Binding a NUDIX hydrolase with an antibody Fv, swap by swap

An arginine in a surface loop sets the tone of this site: long, positively charged, and able to meet a binder through its charge, its flat side-chain surface or its backbone. It belongs to a NUDIX hydrolase from Deinococcus, and the binder is an antibody Fv. Structures and binding outcomes alike are computed, by a model that scores predicted interfaces; none is measured.

Target sequence: MASPASSREASAGAASSAAPTPGAGGVVLDAAGQVLLVRYRSGAWAFPKGHVEVGETFAQTAVREVHEETGVTATPLAPLPDTRYTNDRGEARVIHWFVMRAAPTDPVAAPTALEDTFAEGGFFPAEQAAGMLTYPEDQQLLRAALALTSGVNSR
Starting binder: VH: QVQLQQSGAEVMKPGASVKISCKGTGYTSTNYKTEWVKQRPGHGLERIGEISSNSGSTNYNEKFRGKATFTADKSSKTAYMQLSSLTSEDSAVYYCARLGSGPGGLGYWGQGTSVTVSS VL: DVLMTQTPLSLPVSLGDQASISCRSSQSLVDDDGVTLLEWYLQKPGQSPKLLIYKVSDRASGVPDRFSGSGSGTDFTLKISRVEAEDLGVYYCFQSLKSPLTFGGGTKLEIK

Co-folded model of the target and the binder:
Amino acid sequence: MASPASSREASAGAASSAAPTPGAGGVVLDAAGQVLLVRYRSGAWAFPKGHVEVGETFAQTAVREVHEETGVTATPLAPLPDTRYTNDRGEARVIHWFVMRAAPTDPVAAPTALEDTFAEGGFFPAEQAAGMLTYPEDQQLLRAALALTSGVNSR
Amino acid sequence: QVQLQQSGAEVMKPGASVKISCKGTGYTSTNYKTEWVKQRPGHGLERIGEISSNSGSTNYNEKFRGKATFTADKSSKTAYMQLSSLTSEDSAVYYCARLGSGPGGLGYWGQGTSVTVSS
Amino acid sequence: DVLMTQTPLSLPVSLGDQASISCRSSQSLVDDDGVTLLEWYLQKPGQSPKLLIYKVSDRASGVPDRFSGSGSGTDFTLKISRVEAEDLGVYYCFQSLKSPLTFGGGTKLEIK
Repeated sequence: MASPASSREASAGAASSAAPTPGAGGVVLDAAGQVLLVRYRSGAWAFPKGHVEVGETFAQTAVREVHEETGVTATPLAPLPDTRYTNDRGEARVIHWFVMRAAPTDPVAAPTALEDTFAEGGFFPAEQAAGMLTYPEDQQLLRAALALTSGVNSR
Repeated sequence: QVQLQQSGAEVMKPGASVKISCKGTGYTSTNYKTEWVKQRPGHGLERIGEISSNSGSTNYNEKFRGKATFTADKSSKTAYMQLSSLTSEDSAVYYCARLGSGPGGLGYWGQGTSVTVSS
Repeated sequence: DVLMTQTPLSLPVSLGDQASISCRSSQSLVDDDGVTLLEWYLQKPGQSPKLLIYKVSDRASGVPDRFSGSGSGTDFTLKISRVEAEDLGVYYCFQSLKSPLTFGGGTKLEIK
């Protein structure tokens, strides 16, 4: 079975001698506590993320990538644990995560414009999102994000 | 169940324009992409491009830029493709398709719309 | 554009034979997360295309296990272990990694 086991394997592929390529992303919550997810054309549901650009902090990367990939403007609230994986090309990746708040926007004026990479996306109730996420580490990130924001969301 | 229903067959004169519709039912996501595919008689499948239901953003294969124009009506869950300046090369069956539920890949396809351009 | 080349163009078989169809892409189909975005479709006469395989080797719902996909990088194969009459038609590979998304030229599976 060549393809399914090698995609986002946490801690796999430690044979690479190169430093992991950094990325950043966001677990984005709206005012109702719904969670922003994107669906890759592969069928996998995940959080938006992307590569760090020269001169960016990881928080700046997360804000930019969330906006570029989904059109959502969001503000980082707190860091979440990093995730690490080795892709099918043998490339080590580290992703720096933030729990984020979507800007309070007029629903009519807040379009979600998905980047070409993604087939679907949007905000989902947190319990539903937990069941949709493809990767176990993303499910753990969601739980951490909800724990950190339980008092903040109620404000 | 997700279904894609396309508009009926069209017989057109050279130089005319035609607009094909693709209406989706049963799909719960509000932010998806509709793919358009051409198949001339005796030929293979050729992807024309796609349109996002939410933003209206389009991506065309360069071969079809200026030939095909996509629009969408979010409230009716209907995507449209207009073909302009028709020639015999545009005589084909045209399909719409969307990503299927659960597994990856284009799991939902319309029944196809035949366009025949004759003088 | 990513060019998808299928061989053979026509594959005559007897029922019960094994069939093998090749697809080669002009560039790697592996995305940033290590997923290979290669799919196979079957179009039976008079019908819309139907998804058979996604992610190189994963069968779509309802697809019999006599269909198997394999390959990596740029070189992919669809195998049918025992051809049945319902398997006849045209098979297409498809890459969904890079716009414009592209099909292979097709392989017609037909009776000798």

Numbering runs sequentially along each chain. H: and L: mark the binder's heavy and light chains; residues without a prefix are the target's. The arginine is R41. Near it lie another arginine, R39, the acidic E115, D116 and E120, and the greasy A113 and L114. Each mutant is compared with the incumbent, the best design so far.

Q: Position L:101 is in CDR-L3. If L:L101T were adopted, would it be worth keeping for binding purposes?

A: No, predicted binding declines with it, and the starting design remains the incumbent. Neither version has a placement the model trusts, so contacts cannot explain the result. Threonine is smaller and more polar than leucine, so lost greasy surface may matter.

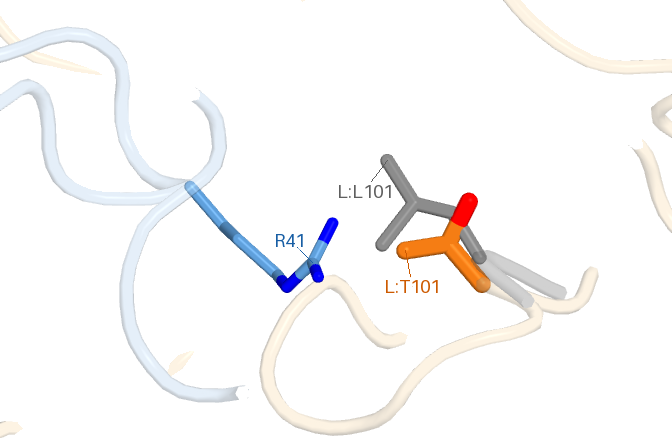
Close-up of L:L101T near target R41, with the old side chain gray, the new one orange, the target's residues blue, and the old binder laid onto the new pose. These views use one predicted model apiece and draw its polar contacts as dashes; only those that persist from model to model count as bonds in the text.

Q: H:P103G/L:S99F pairs a swap in CDR-H3 with one in CDR-L3. Would one anticipate this mutant to bind the target less well than the incumbent?

A: No; far better binding is predicted, and both swaps carry forward. The interface now has a clear placement. The backbone of H:G103 hydrogen-bonds to R39, and L:F99 lies against D116. Glycine is more flexible than proline, which may let the loop settle, but the two swaps arrive together and neither can claim the gain.

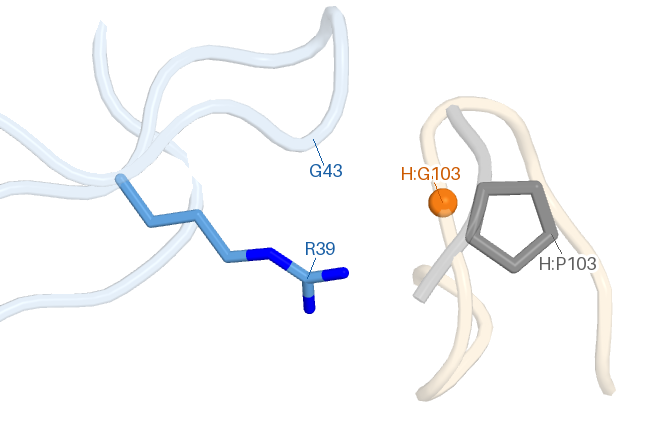
Close-up of H:P103G with target residues R39 and G43.

Q: H:L99 in CDR-H3 rests against R39, R41 and A119, while L:G34 in CDR-L1 lightly meets N87 and D88. Would you expect H:L99F/L:G34P to destabilise the complex?

A: Yes, the complex is likely destabilised, so the incumbent stays. H:F99 keeps R41 and A119 but loses R39, and the backbones of H:G100 and H:S101 lose their hydrogen bonds to R39. L:P34 has only slight contact, with D88 and Y135. H:K33 gains a hydrogen bond to the backbone of L114, but L:D32 now sits near the like-charged E91, a plausible cost. The swaps are not separated here.

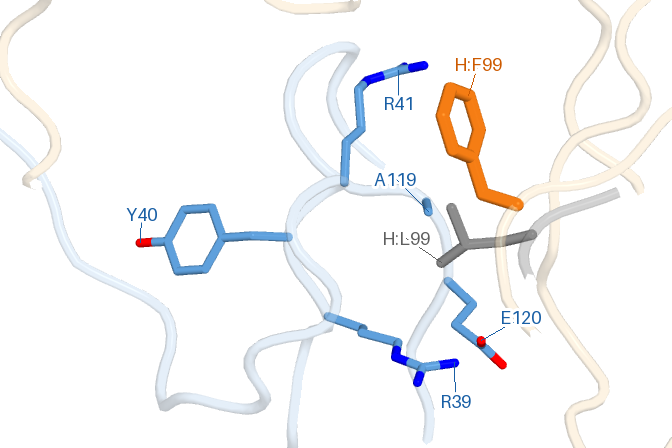
Close-up of H:L99F with target residues R39, Y40, R41, A119 and E120.

Q: H:G105 in CDR-H3 pairs backbone to backbone with R41; L:L97 in CDR-L3 has no steady contact. If H:G105T/L:L97I were adopted, would it be worth keeping for binding purposes?

A: No, binding is predicted to decline, and the incumbent is unchanged. H:T105 only grazes R41, and the backbones of H:G100 and H:G103 let go of R39. H:G104 shifts its backbone pairing from S42 to R41. Threonine's extra bulk may disturb the close backbone approach. L:I97 makes no steady contact either, though its share is not isolated.

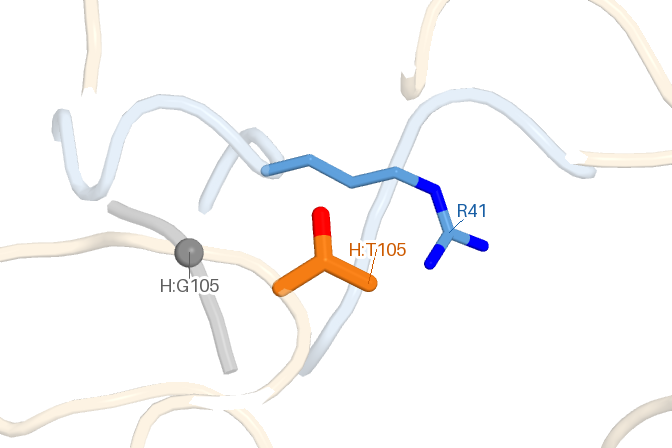
Close-up of H:G105T with target residue R41.

Q: L:G34 is tested alone this time, with the smallest possible side chain added. Would one anticipate L:G34A to bind less well than the incumbent?

A: Yes, weaker binding is predicted, and glycine stays. L:A34 makes slight contact with S6, S7 and D88. Meanwhile the backbone of L:V30 loses its hydrogen bond to R89, and L:L101 no longer lies against R41, though L:L37 now does. Even a methyl group may be enough to disturb this part of the loop.

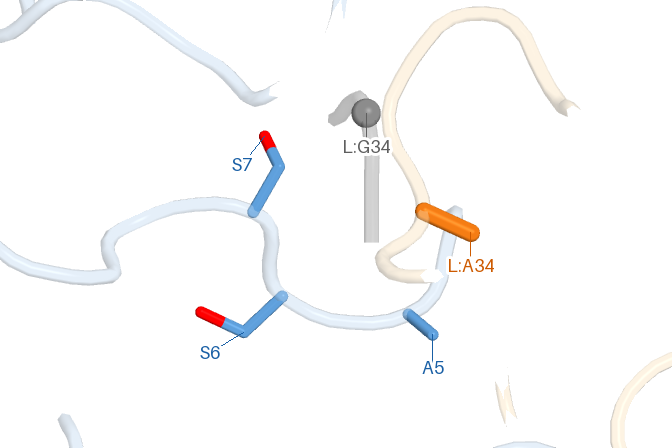
Close-up of L:G34A with target residues A5, S6 and S7, the old binder laid onto the new pose.

Q: H:L99F returns with a different partner, S101G, also in CDR-H3. Would you expect H:L99F/S101G to destabilise the complex?

A: No, the complex is likely stabilised, and both swaps join the incumbent. H:F99 lies against R41 and A119, and H:K33 reaches the backbone of L114. There are losses too: H:G101 only brushes R39, the backbone bond from H:G100 to R39 goes, and H:Y32 leaves E120. An aromatic ring suits the flat face of an arginine, a possible reason for the gain, but the pair shares the credit.

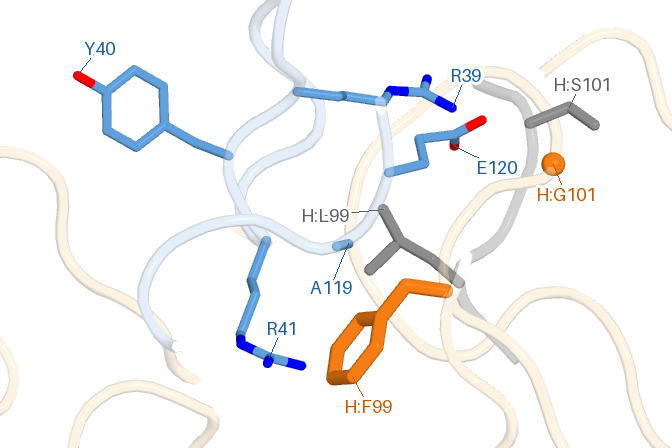
Close-up of H:L99F/S101G with target residues R39, Y40, R41, A119 and E120.

Q: L:D31 in CDR-L1 lightly meets D88, and L:F99 in CDR-L3 covers R41 and D116. If L:D31E/F99S were adopted, would it be worth keeping for binding purposes?

A: No, predicted binding falls, so neither is kept. L:E31 loses steady contact. L:S99 hydrogen-bonds to D116 but gives up the contact with R41, and the salt bridges from H:E35 and H:E50 to R41 vanish. One small polar group probably cannot replace a broad aromatic surface, although the two swaps are not separated.

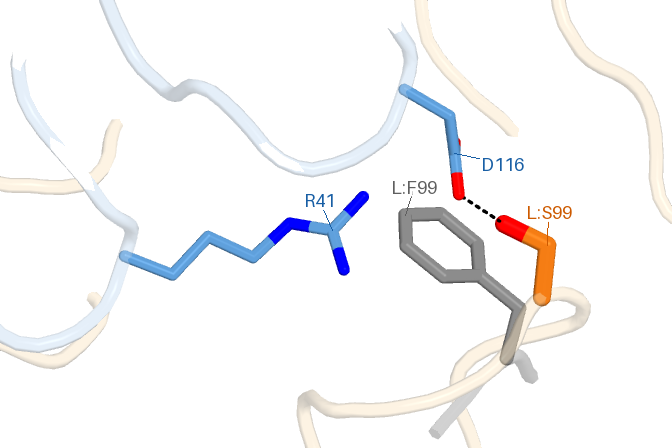
Close-up of L:F99S with target residues R41 and D116.

Q: H:G105 still pairs with the backbone of R41, and L:L37 in CDR-L1 rests against S42. Would one anticipate H:G105F/L:L37F to bind less well than the incumbent?

A: Yes, far weaker binding is predicted, and the incumbent stands. The model no longer places either residue reliably, so there are no new contacts to read. A large ring at H:105 may not fit where backbones meet, but L:L37F could share the blame.

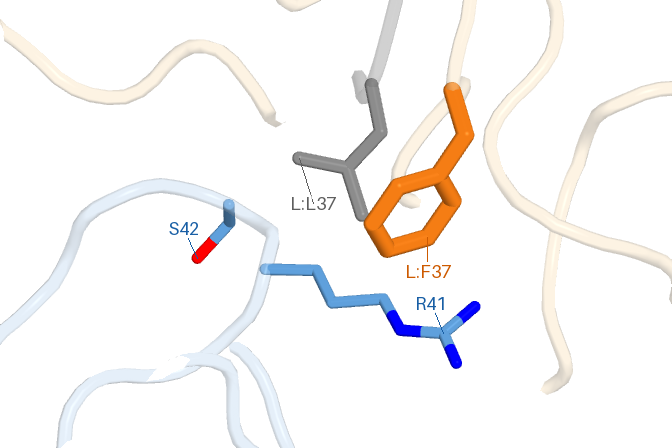
Close-up of L:L37F with target residues R41 and S42.

Q: Now H:G105 changes alone, to a long, positively charged residue. Would you expect H:G105R to destabilise the complex?

A: Yes, the complex is likely destabilised, by a large margin, and glycine is retained. The pose shifts: H:F99 moves onto R39 and G43, while H:K33 loses L114. H:R105 sits near R41, where two positive charges should repel each other.

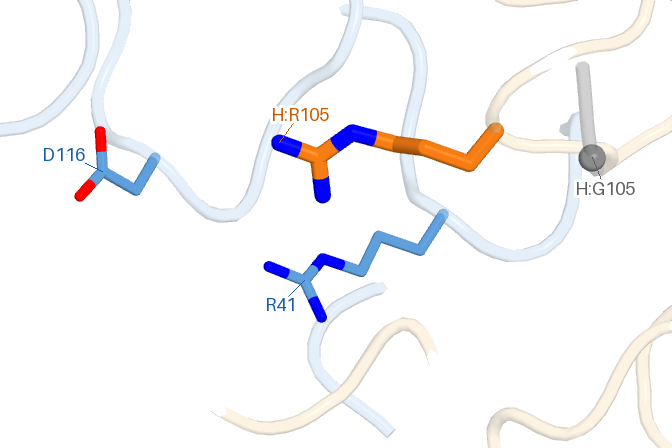
Close-up of H:G105R with target residues R41 and D116, the old binder laid onto the new pose.

Q: L:L37, which rests against S42, is tested alone. If L:L37N were adopted, would it be worth keeping for binding purposes?

A: Not especially; predicted binding barely changes, and the incumbent keeps leucine. L:N37 only skims S42. The salt bridges from H:E35 and H:E50 to R41 disappear, while the backbones of L:S96 and L:L97 gain hydrogen bonds to R41. These changes may roughly offset each other.

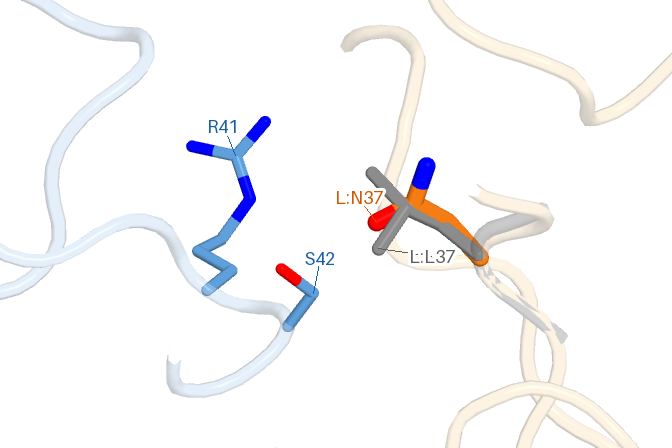
Close-up of L:L37N with target residues R41 and S42.

Q: L:D32 in CDR-L1 forms a salt bridge with R89; L:Y54, in the framework, lightly meets S42. Would one anticipate L:D32N/Y54L to bind less well than the incumbent?

A: Yes, weaker binding is predicted, and both swaps are dropped. L:N32 has only faint contact with Y85, N87 and R89. Asparagine is similar in size to aspartate but uncharged, so it cannot keep the salt bridge, a likely cost. L:L54 meets S42 as lightly as before, though its effect is not isolated.

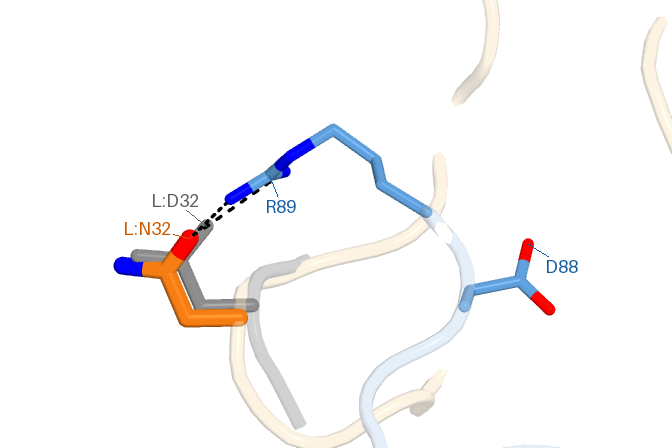
Close-up of L:D32N with target residues D88 and R89.

Q: H:G103 bonds to R39 through its backbone. Would you expect H:G103P, proline restored on its own, to destabilise the complex?

A: Yes, the complex is likely destabilised, and glycine stays. Yet the backbone bond to R39 survives, and H:G102 adds another, so the contacts do not explain the decline. Proline's rigidity may strain the loop.

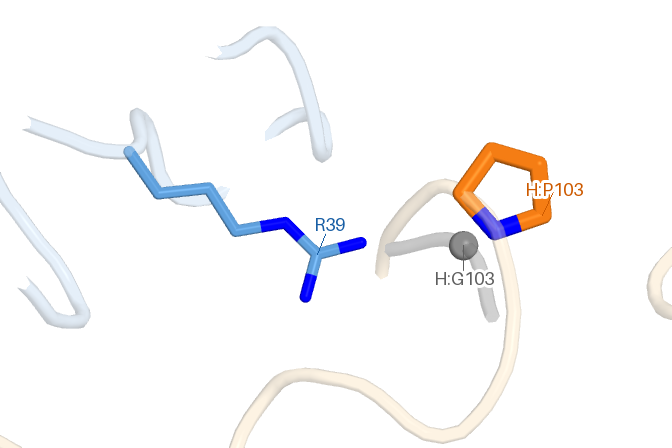
Close-up of H:G103P with target residue R39.

Q: H:S52 in CDR-H2 lightly meets L114. If H:S52L were adopted, would it be worth keeping for binding purposes?

A: Yes, predicted binding improves, and the swap becomes part of the incumbent. H:L52 rests against A113 and L114, greasy on greasy, which probably helps. The backbones of L:S96 and L:L97 also bond to R41, although H:K33 loses its bond to L114's backbone and H:E35 its salt bridge with R41.

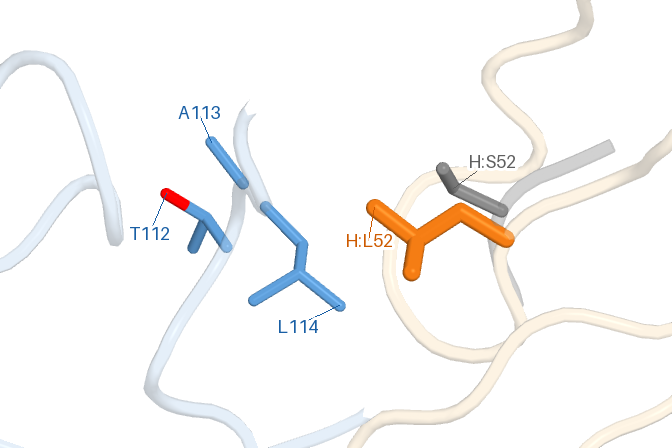
Close-up of H:S52L with target residues T112, A113 and L114.

Q: Two CDR-H3 glycines grow at once: H:G101, which brushes R39, and H:G105, paired with R41. Would one anticipate H:G101F/G105L to bind less well than the incumbent?

A: Yes, far weaker binding is predicted, and both glycines stay. H:F101 bonds to R39 through its backbone, but H:L105 only grazes R41, and H:G103 and H:G104 lose their backbone bonds to R39 and S42. Added bulk probably disrupts the loop; which swap costs more is unknown.

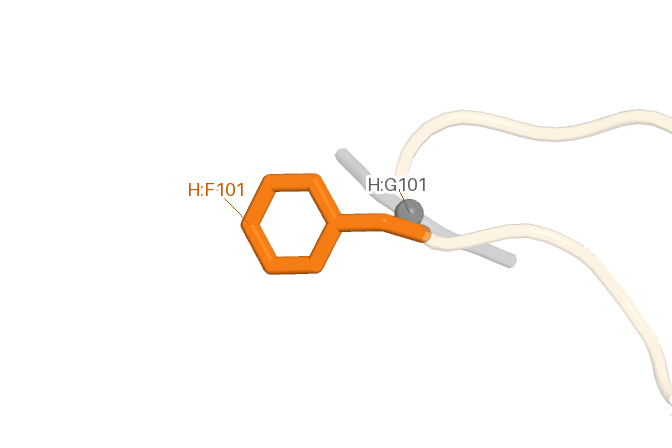
Close-up of H:G101F, with no target residue close enough to be drawn.

The best design overall is the one completed by H:S52L. It carries H:S52L/L99F/S101G/P103G and L:S99F, and its binding is predicted to be far better than the start's.

Final binder: VH: QVQLQQSGAEVMKPGASVKISCKGTGYTSTNYKTEWVKQRPGHGLERIGEILSNSGSTNYNEKFRGKATFTADKSSKTAYMQLSSLTSEDSAVYYCARFGGGGGGLGYWGQGTSVTVSS VL: DVLMTQTPLSLPVSLGDQASISCRSSQSLVDDDGVTLLEWYLQKPGQSPKLLIYKVSDRASGVPDRFSGSGSGTDFTLKISRVEAEDLGVYYCFQSLKFPLTFGGGTKLEIK

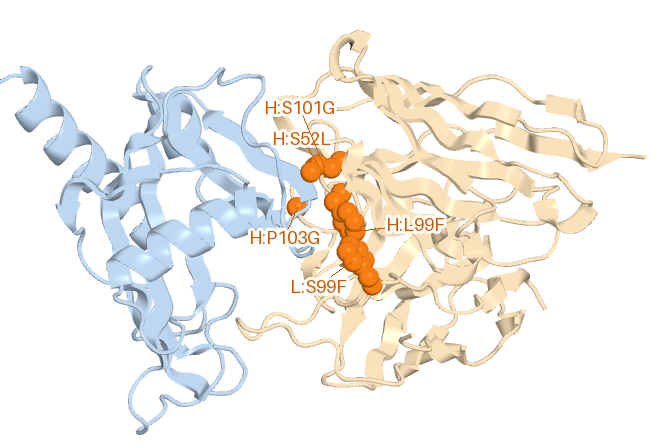
The whole final complex, target pale blue and binder pale orange, with the side chains that differ from the start as orange spheres.

What does this target want from a binder? The predictions favor a slim, glycine-rich CDR-H3 whose backbone meets R39, R41 and S42. At H:105, threonine, phenylalanine, arginine and leucine all fare worse, though only arginine is tested alone; avoid bulk there, and positive charge beside R41. Keep glycine at H:103 and L:34, where single swaps lower predicted binding. Around this backbone, the predictions favor broad or greasy side chains: leucine at H:52 against A113 and L114, and, less certainly because the swaps came in pairs, phenylalanine at H:99 and L:99. L:37 is more forgiving, since asparagine roughly matches leucine. Charge should be complementary: in the final model H:R98 meets E120, L:D33 meets K49 and L:K55 meets E9. Aspartate at L:32 also looks worth keeping, though its test included a second swap.